Client: My target is a PbsX family transcriptional regulator: MSATFSVTKWDEQPVSEEMIDFPINRVQAEYELEGDLKGKAWVEYLLYYLESNKEDGHLATARITGFLHFEGQYKGKTGTFTAAEKGIFDKGSLDSPGMIIKGTGELHSLVGSYQYDFVGDNSKLILDFKDNE
My starting minibinder is: MKIKTFLEAKEVIEKLEKEGKVSKEEVEKIYETFGDPEEYADNPYGSPRLFFLTPPIRKLLSQ

In silico complex, binder last:
């Protein structure tokens, strides 16, 4: 099971202006999803940068923690879910698996996890979901 | 072509606009999604932003 997504918003700011040299950024992002998930996601991250590279921005490393909130359809069932993510962005590779905390509507019994997969320029969620109802 | 910095992303987008290969509206949509790369040109952080910014630009270059 999988869904492709595209980024429709990526707002990344330092935790505060006074701490601009402090390597924690807050990200507020939005995705549009197609496939086994169809709808929108809102994402809140904190990124703690372990490394940066001013000559090639892809060569940075950051620890990630946050939440993804999905609203839409899972295989024709309508509702929402929220997942917790924890992982790492390392040199152009995002490894930030999500674990479902809570679903609503027709997704109220949805449990499981997902992983990010980036092949070429495609952004995917690989889903390992279970619907107990 | 790999785009390694926000400054390079800005330069590529500006070149495509001058060559008539992208519209001002398409450029504005990229900036609405990811912010104006010039505002982040000296920022050593934001690697996931650069990562997600790059595919839309590559698509325009392949036209």
């Amino acid at each position: 099971m999988s869904a492709t997504f595209s980024v429709t918003k990526w707002d990344e700011q330092p935790v505060s202006e006074e701490m601009i040299d402090f390597p924690i950024n807050r990200v507020q992002a939005e995705y549009e999803l197609e496939g086994d998930l169809k709808g929108k996601a809102w994402v809140e991250y904190l990124l703690y940068y372990l490394e940066s590279n001013k000559e090639d921005g892809h060569l940075a490393t950051a620890r990630i923690t946050g939440f993804l909130h999905f609203e839409g359809q899972y295989k024709g069932k309508t509702g929402t879910f929220t997942a917790a993510e924890k992982g790492i962005f390392d040199k152009g590779s995002l490894d930030s698996p999500g674990m479902i905390i809570k679903g609503t509507g027709e997704l109220h019994s949805l449990v499981g996890s997902y992983q990010y997969d980036f092949v070429g320029d495609n952004s995917k969620l690989i889903l390992d979901f279970k619907d107990n109802e | 072509m790999k785009i390694k910095t926000f400054l390079e992303a800005k330069e590529v987008i500006e070149k495509l606009e001058k060559e008539g290969k992208v519209s001002k509206e398409e450029v504005e949509k990229i900036y609405e999604t990811f912010g104006d790369p010039e505002e982040y040109a000296d920022n050593p952080y934001g690697s996931p932003r650069l990562f997600f910014l790059t595919p839309p630009i590559r698509k325009l270059l392949s036209q």

Consultant: The structures and outcomes discussed here are all computed predictions, plausible but unverified by measurement.

Client: What's the likely effect of P48L?

Consultant: A predicted gain in binding, so it becomes the working design. In the binder's fourth helix, proline rests against target W10, L47, Y49 and F89. Leucine keeps W10, L47 and F89, reaches target I64, and meets Y49 through a backbone hydrogen bond. Its longer side chain probably fills this hydrophobic pocket better, and unlike proline it has a backbone NH to donate.

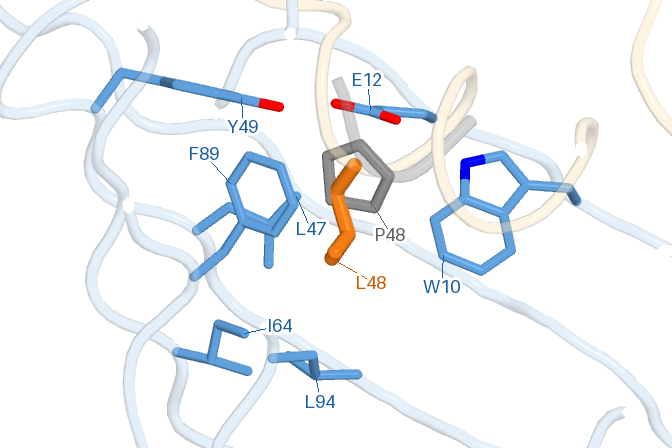
P48L, with the old side chain in gray, the new one in orange, and target residues including W10, L47, Y49, I64 and F89 in blue. Dashes in these pictures mark polar contacts in a single prediction; the description keeps to bonds found in a majority of the models.

Client: Is the E8D variant worth synthesizing if my goal is tighter binding?

Consultant: Probably not; predicted binding is unchanged, and E8 stays for now. Neither acid makes steady contact with the target from this spot in the first helix, which may be why shortening it matters little.

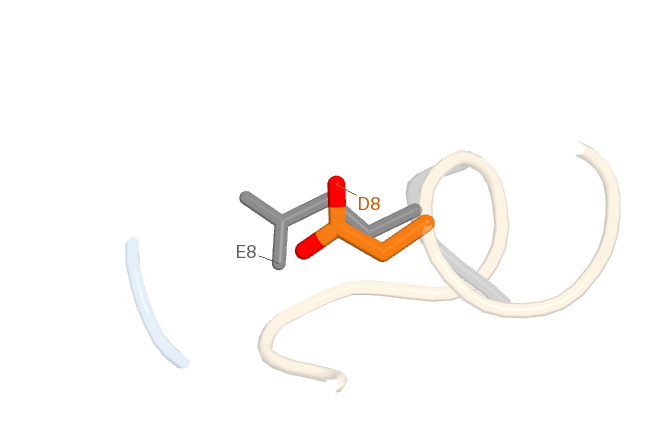
E8D, with no target residue near enough to be drawn.

Client: What verdict would you give K18E/A41I/G46Y for binding the target?

Consultant: Unfavourable; modelled binding goes down. Binder positions 18 and 41, in the first and third helices, stay off the interface. Loop residue G46 only grazes target Y49, whereas tyrosine lies against target E12, and binder S47 loses target F89. The loop may need glycine's flexibility, but no substitution can be singled out.

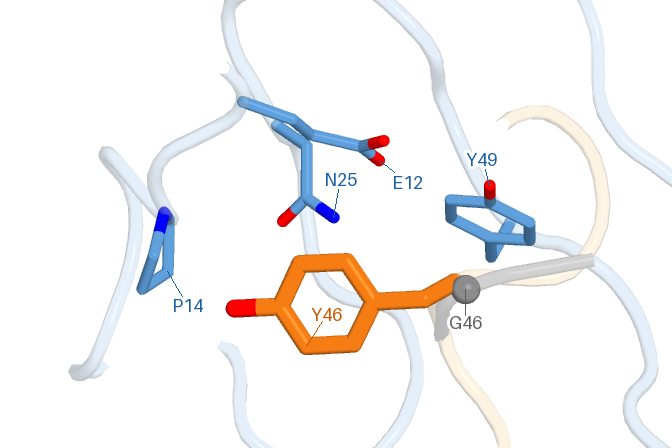
G46Y beside target E12, P14, N25 and Y49.

Client: What would F52N likely do?

Consultant: A loss in binding is expected. From the fourth helix, phenylalanine nestles among target F5, W10, Y31, L94 and F118, while asparagine keeps only W10. A small polar amide seems a poor match for this largely aromatic pocket, so F52 stays.

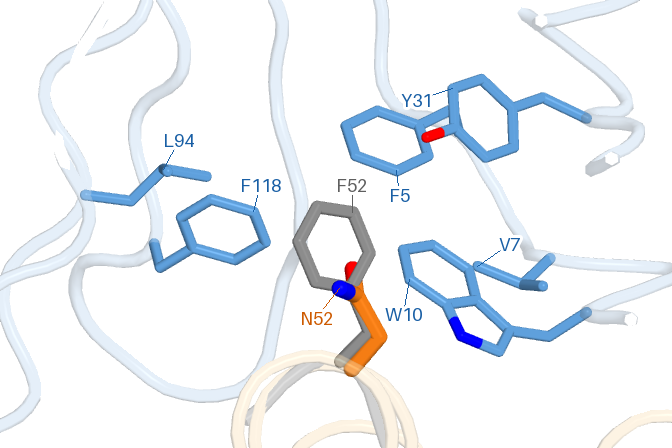
F52N among target F5, V7, W10, Y31, L94 and F118.

Client: Would P55I be worth making?

Consultant: Yes, it is predicted to bind better, and it joins P48L in the working design. Proline at this fourth-helix position merely brushes target F118, D121 and S123. Isoleucine settles against F118, while binder L48 gains target L94. The branched hydrocarbon probably extends the hydrophobic interface, and removing a proline may also help the helix.

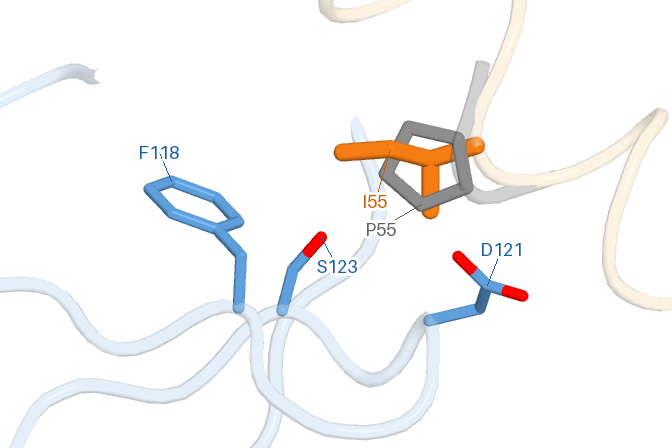
P55I near target F118, D121 and S123.

Client: What's your verdict on F34Y/F52Y/I55W?

Consultant: Strongly unfavourable; predicted binding falls sharply. Binder Y34, in the second helix, retains target V7 and W10. Binder Y52 loses target L94, while W55 keeps target F118 and adds N122. Nearby, binder L48 and R49 lose hydrogen bonds to target Y49 and W10, respectively. Extra bulk and hydroxyl groups may disturb a close fit, though the blame cannot be divided.

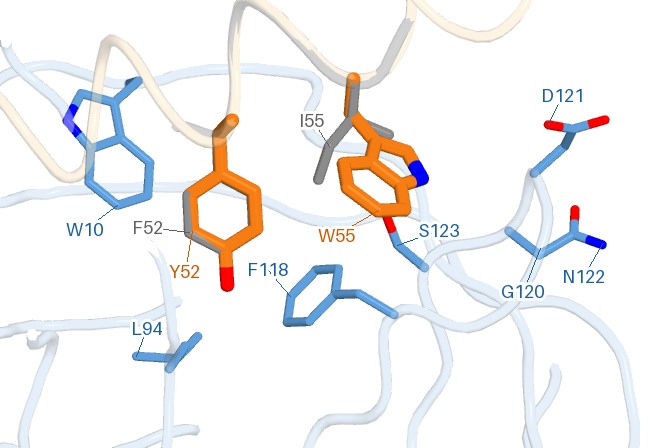
F52Y/I55W with target W10, L94, F118, D121 and N122.

Client: What effect should I expect from S47A?

Consultant: Likely no real change in modelled binding, so serine stays. At the start of the fourth helix, it touches target F89 and hydrogen bonds to target Y49 and the backbone of G57. Alanine keeps only the F89 contact, suggesting that those bonds bring little net benefit. Polar groups must give up water to pair at an interface.

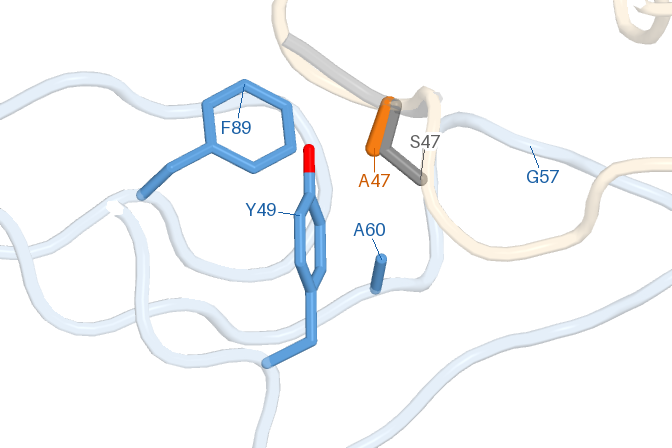
S47A beside target Y49, G57, A60 and F89.

Client: Is Y45D worth synthesizing?

Consultant: No, it is predicted to bind worse. This loop tyrosine lies against target P23, Y49 and S52, and its backbone hydrogen bonds to target N25 and Y49. Aspartate gives all that up and just skims target E12, another acid. Losing the ring's broad surface is a plausible cause, perhaps compounded by charge repulsion.

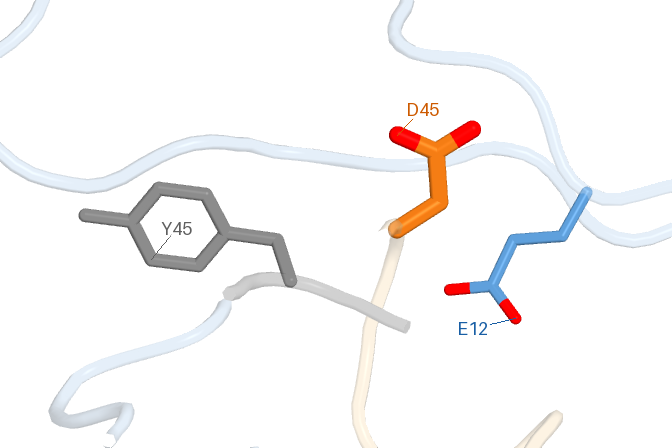
Y45D near target E12, with the old binder laid onto the new pose.

Client: How would you judge F51M?

Consultant: Unfavourable; computed binding drops. In the fourth helix, phenylalanine covers target F89, G92, L94 and F118. Methionine loses G92, and binder L48 and F52 both lose target L94. Hydrophobicity alone seems insufficient here: a flat, rigid ring may fit better and help seat its neighbours.

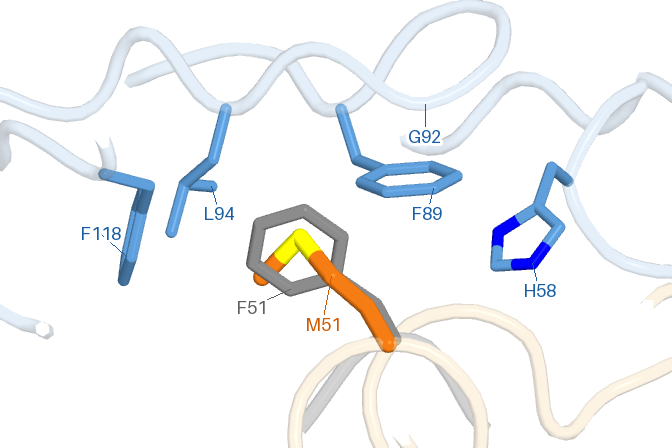
F51M among target H58, F89, G92, L94 and F118.

Client: What's the likely effect of I55N?

Consultant: A large predicted loss in binding. Isoleucine sits against target F118, but asparagine hardly reaches F118 or S123. Binder R58 also loses its salt bridge to target D121, and binder F51 loses target G92. Since the side chains are similar in size, this position appears to need nonpolar character.

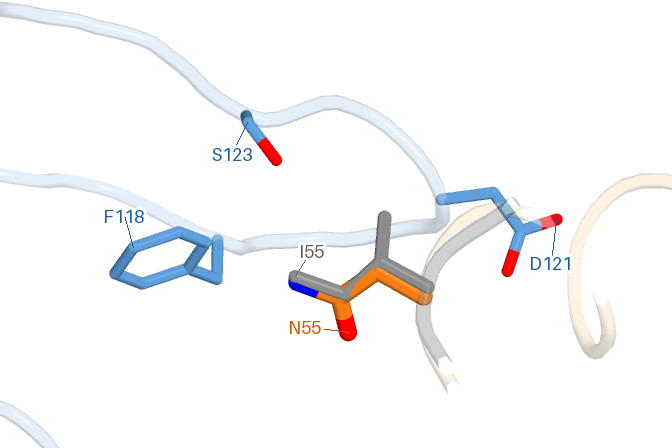
I55N near target F118, D121 and S123.

Client: Should I make T5E/S47D/L50M for tighter binding?

Consultant: No, it is expected to bind far worse. Binder loop residue T5 brushes target K54 and E55, while glutamate finds no steady partner. Binder D47 trades serine's contacts for hydrogen bonds to the backbone of target H58, L59 and A60. Binder M50 keeps target H58 but loses G57, and binder I3 and K4 lose their backbone hydrogen bonds to that same target loop. The new bonds may come at the cost of the existing fit, though no substitution is isolated.

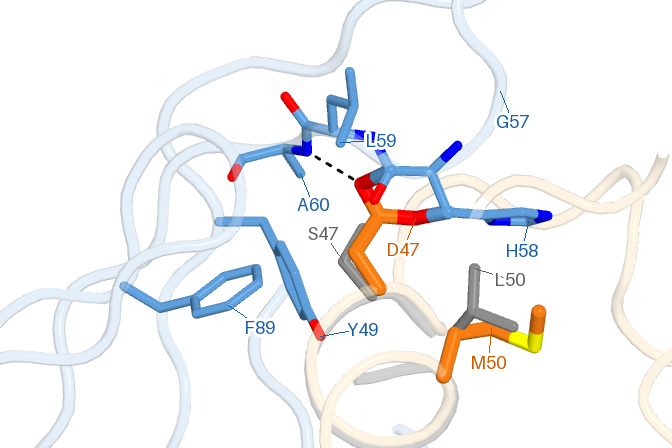
S47D/L50M with target Y49, G57, H58, L59, A60 and F89.

Client: What verdict does L48M get?

Consultant: Neutral; predicted binding is flat, and leucine stays. Methionine preserves the contacts with target W10, L47, F89 and L94 and the backbone hydrogen bond to Y49, and adds I64. This pocket seems to accept either of these similarly sized hydrophobic side chains.

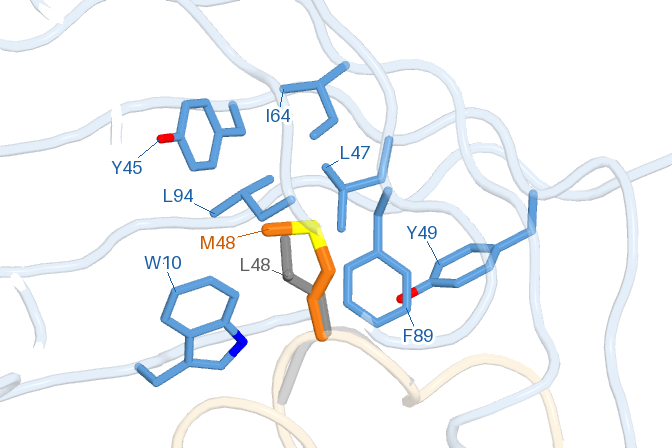
L48M among target W10, L47, Y49, I64, F89 and L94.

Client: What is P44T likely to do?

Consultant: No real change in binding is predicted, so proline stays. Both residues only skim target S52 from a binder loop, suggesting that this edge position contributes little with either side chain.

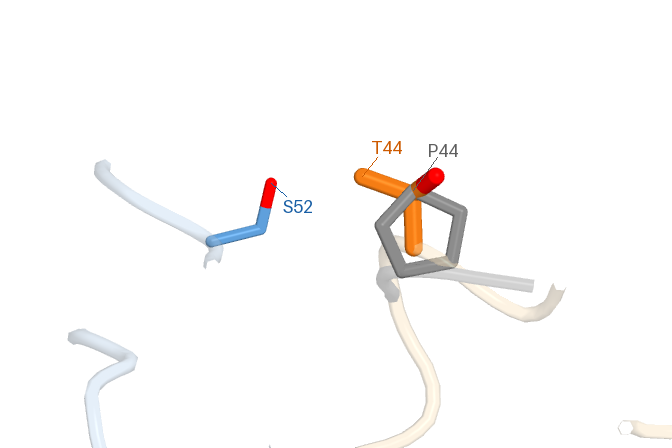
P44T beside target S52.

Client: Is L50I/F51L/F52Y a variant worth making?

Consultant: No, its modelled binding is much weaker. Binder I50 keeps leucine's contacts with target G57 and H58. However, binder L51 loses target G92 and L94, and Y52 also loses L94. The backbone of binder Y45 lets go of target N25 and Y49. Removing one ring and making the other more polar probably spoils the hydrophobic fit, but their separate effects are unknown.

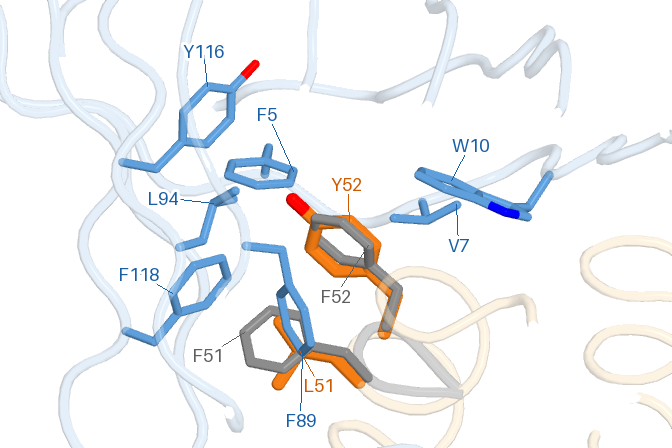
F51L/F52Y with target F5, V7, W10, F89, L94 and F118.

Client: What verdict would you give K4R/V27I/L50Y?

Consultant: Very unfavourable; computed binding drops steeply. In the binder's opening loop, R4 keeps lysine's contact with target D56 and its backbone hydrogen bond to G57. Position 27, in the second helix, stays off the interface, and binder Y50 still meets target G57 and H58. Binder I3 and R49 lose hydrogen bonds to target H58 and W10, respectively, but the contacts don't readily explain so large a drop.

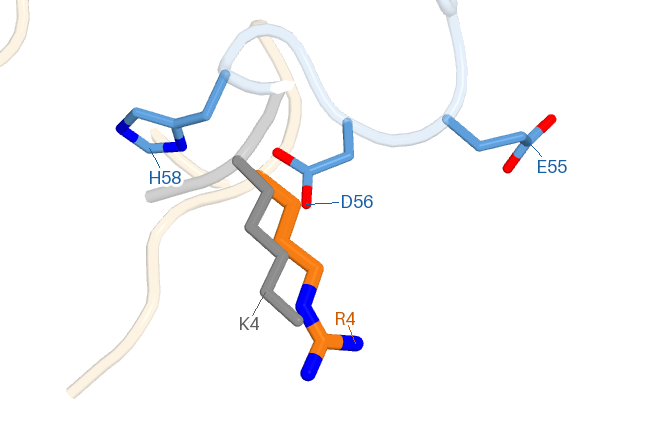
K4R near target E55, D56 and H58.

Client: What's the likely effect of K4P/F34E/R58K?

Consultant: A large predicted loss in binding, with no reliable placement of the binder, so the new contacts are unknown. In the working design, K4 pairs its backbone with target G57, F34 rests on target V7 and W10, and R58 in the fourth helix forms a salt bridge with target D121. Proline could distort the loop, and glutamate would bring charge to a hydrophobic patch, but these are conjectures.

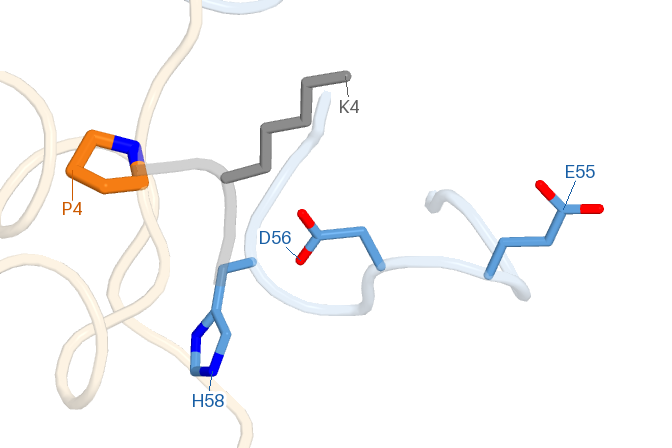
K4P with target E55, D56 and H58.

Client: Would I3F/S47V/L48G be worth synthesizing?

Consultant: No, it is predicted to bind far worse. Binder loop position 3 keeps its backbone hydrogen bond to target H58. Binder V47 loses serine's bond to target G57 but touches Y49, H58, A60 and F89. Glycine removes the leucine side chain that fills the pocket of target W10, L47, F89 and L94, leaving only glancing contact. That vacancy is a plausible cause, though the other substitutions may contribute.

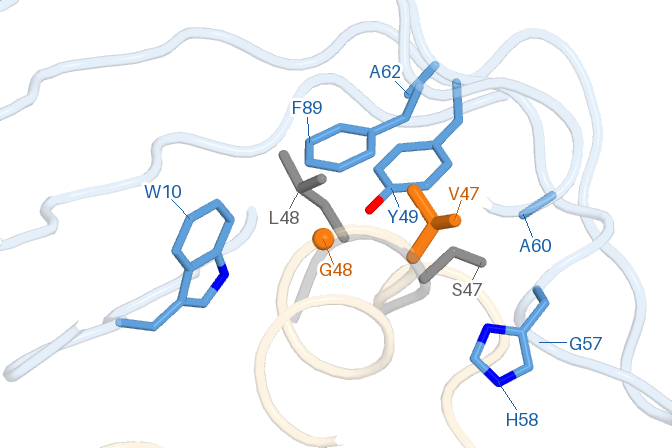
S47V/L48G among target W10, Y49, G57, H58, A60 and F89.

Client: How would you judge T5N/E8D/Y40L?

Consultant: Favourable; predicted binding goes up, and all three enter the working design. Where threonine only brushes target K54 and E55, binder N5 lies against E55 and hydrogen bonds to its backbone. Binder positions 8 and 40, the latter in the third helix, have no steady target contact before or after. Binder D42 gains a salt bridge to target K54, although binder I3, S47 and R49 lose hydrogen bonds. A better fit to this polar target loop may explain the gain. E8D alone looks neutral in an earlier design, but T5N and Y40L cannot be separated.

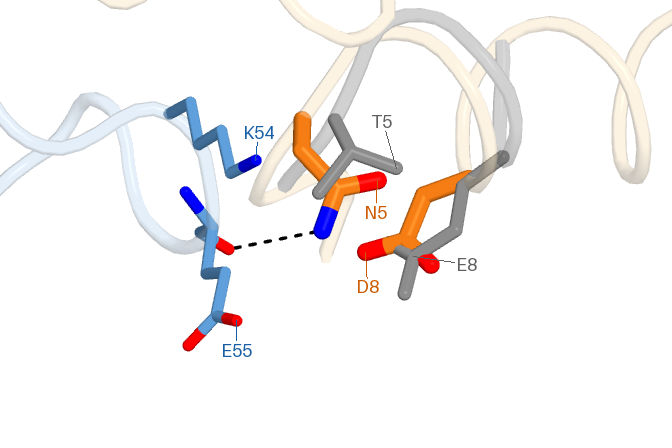
T5N/E8D with target K54 and E55.

Client: Which design comes out best overall?

Consultant: The one carrying T5N/E8D/Y40L/P48L/P55I. It is predicted to bind far better than the start, and its interface is modelled with confidence. Its sequence is: MKIKNFLDAKEVIEKLEKEGKVSKEEVEKIYETFGDPEELADNPYGSLRLFFLTIPIRKLLSQ

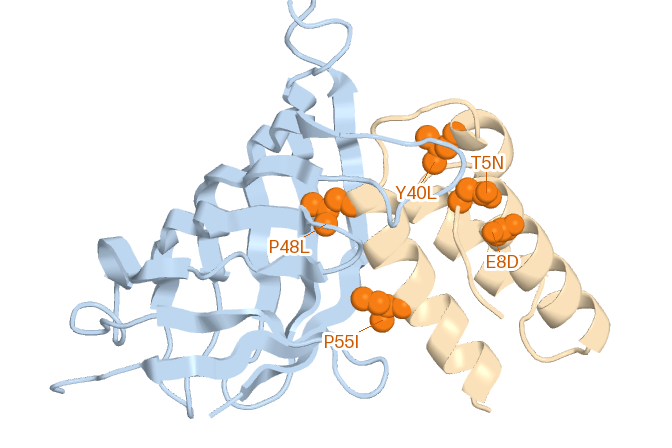
The whole final complex, with the target in pale blue, the binder in pale orange, and side chains that differ from the start as orange spheres.

Client: What does this target want from a binder?

Consultant: The predictions favour a hydrophobic face on the fourth helix, set against target W10, F89, L94 and F118. That means leucine or methionine at binder position 48, phenylalanine at 51 and 52, and isoleucine at 55. They also favour tyrosine at 45, against target P23, Y49 and S52.

Around that core, the best design keeps T33 and F34 by target V7 and W10, R49 by target E12, and R58 by target D121. Binder K4, N5 and D42 engage the target loop from K54 to G57 through backbone hydrogen bonds and a salt bridge. Binder position 47 tolerates serine or alanine, and 44 proline or threonine.

The predictions argue against asparagine at 52 or 55, methionine at 51, aspartate at 45, and proline at 48 or 55. Glycine at 48, tyrosine at 52, tryptophan at 55, acids at 34 or 47, and replacements for L50 also deserve caution, though they appear only alongside other substitutions.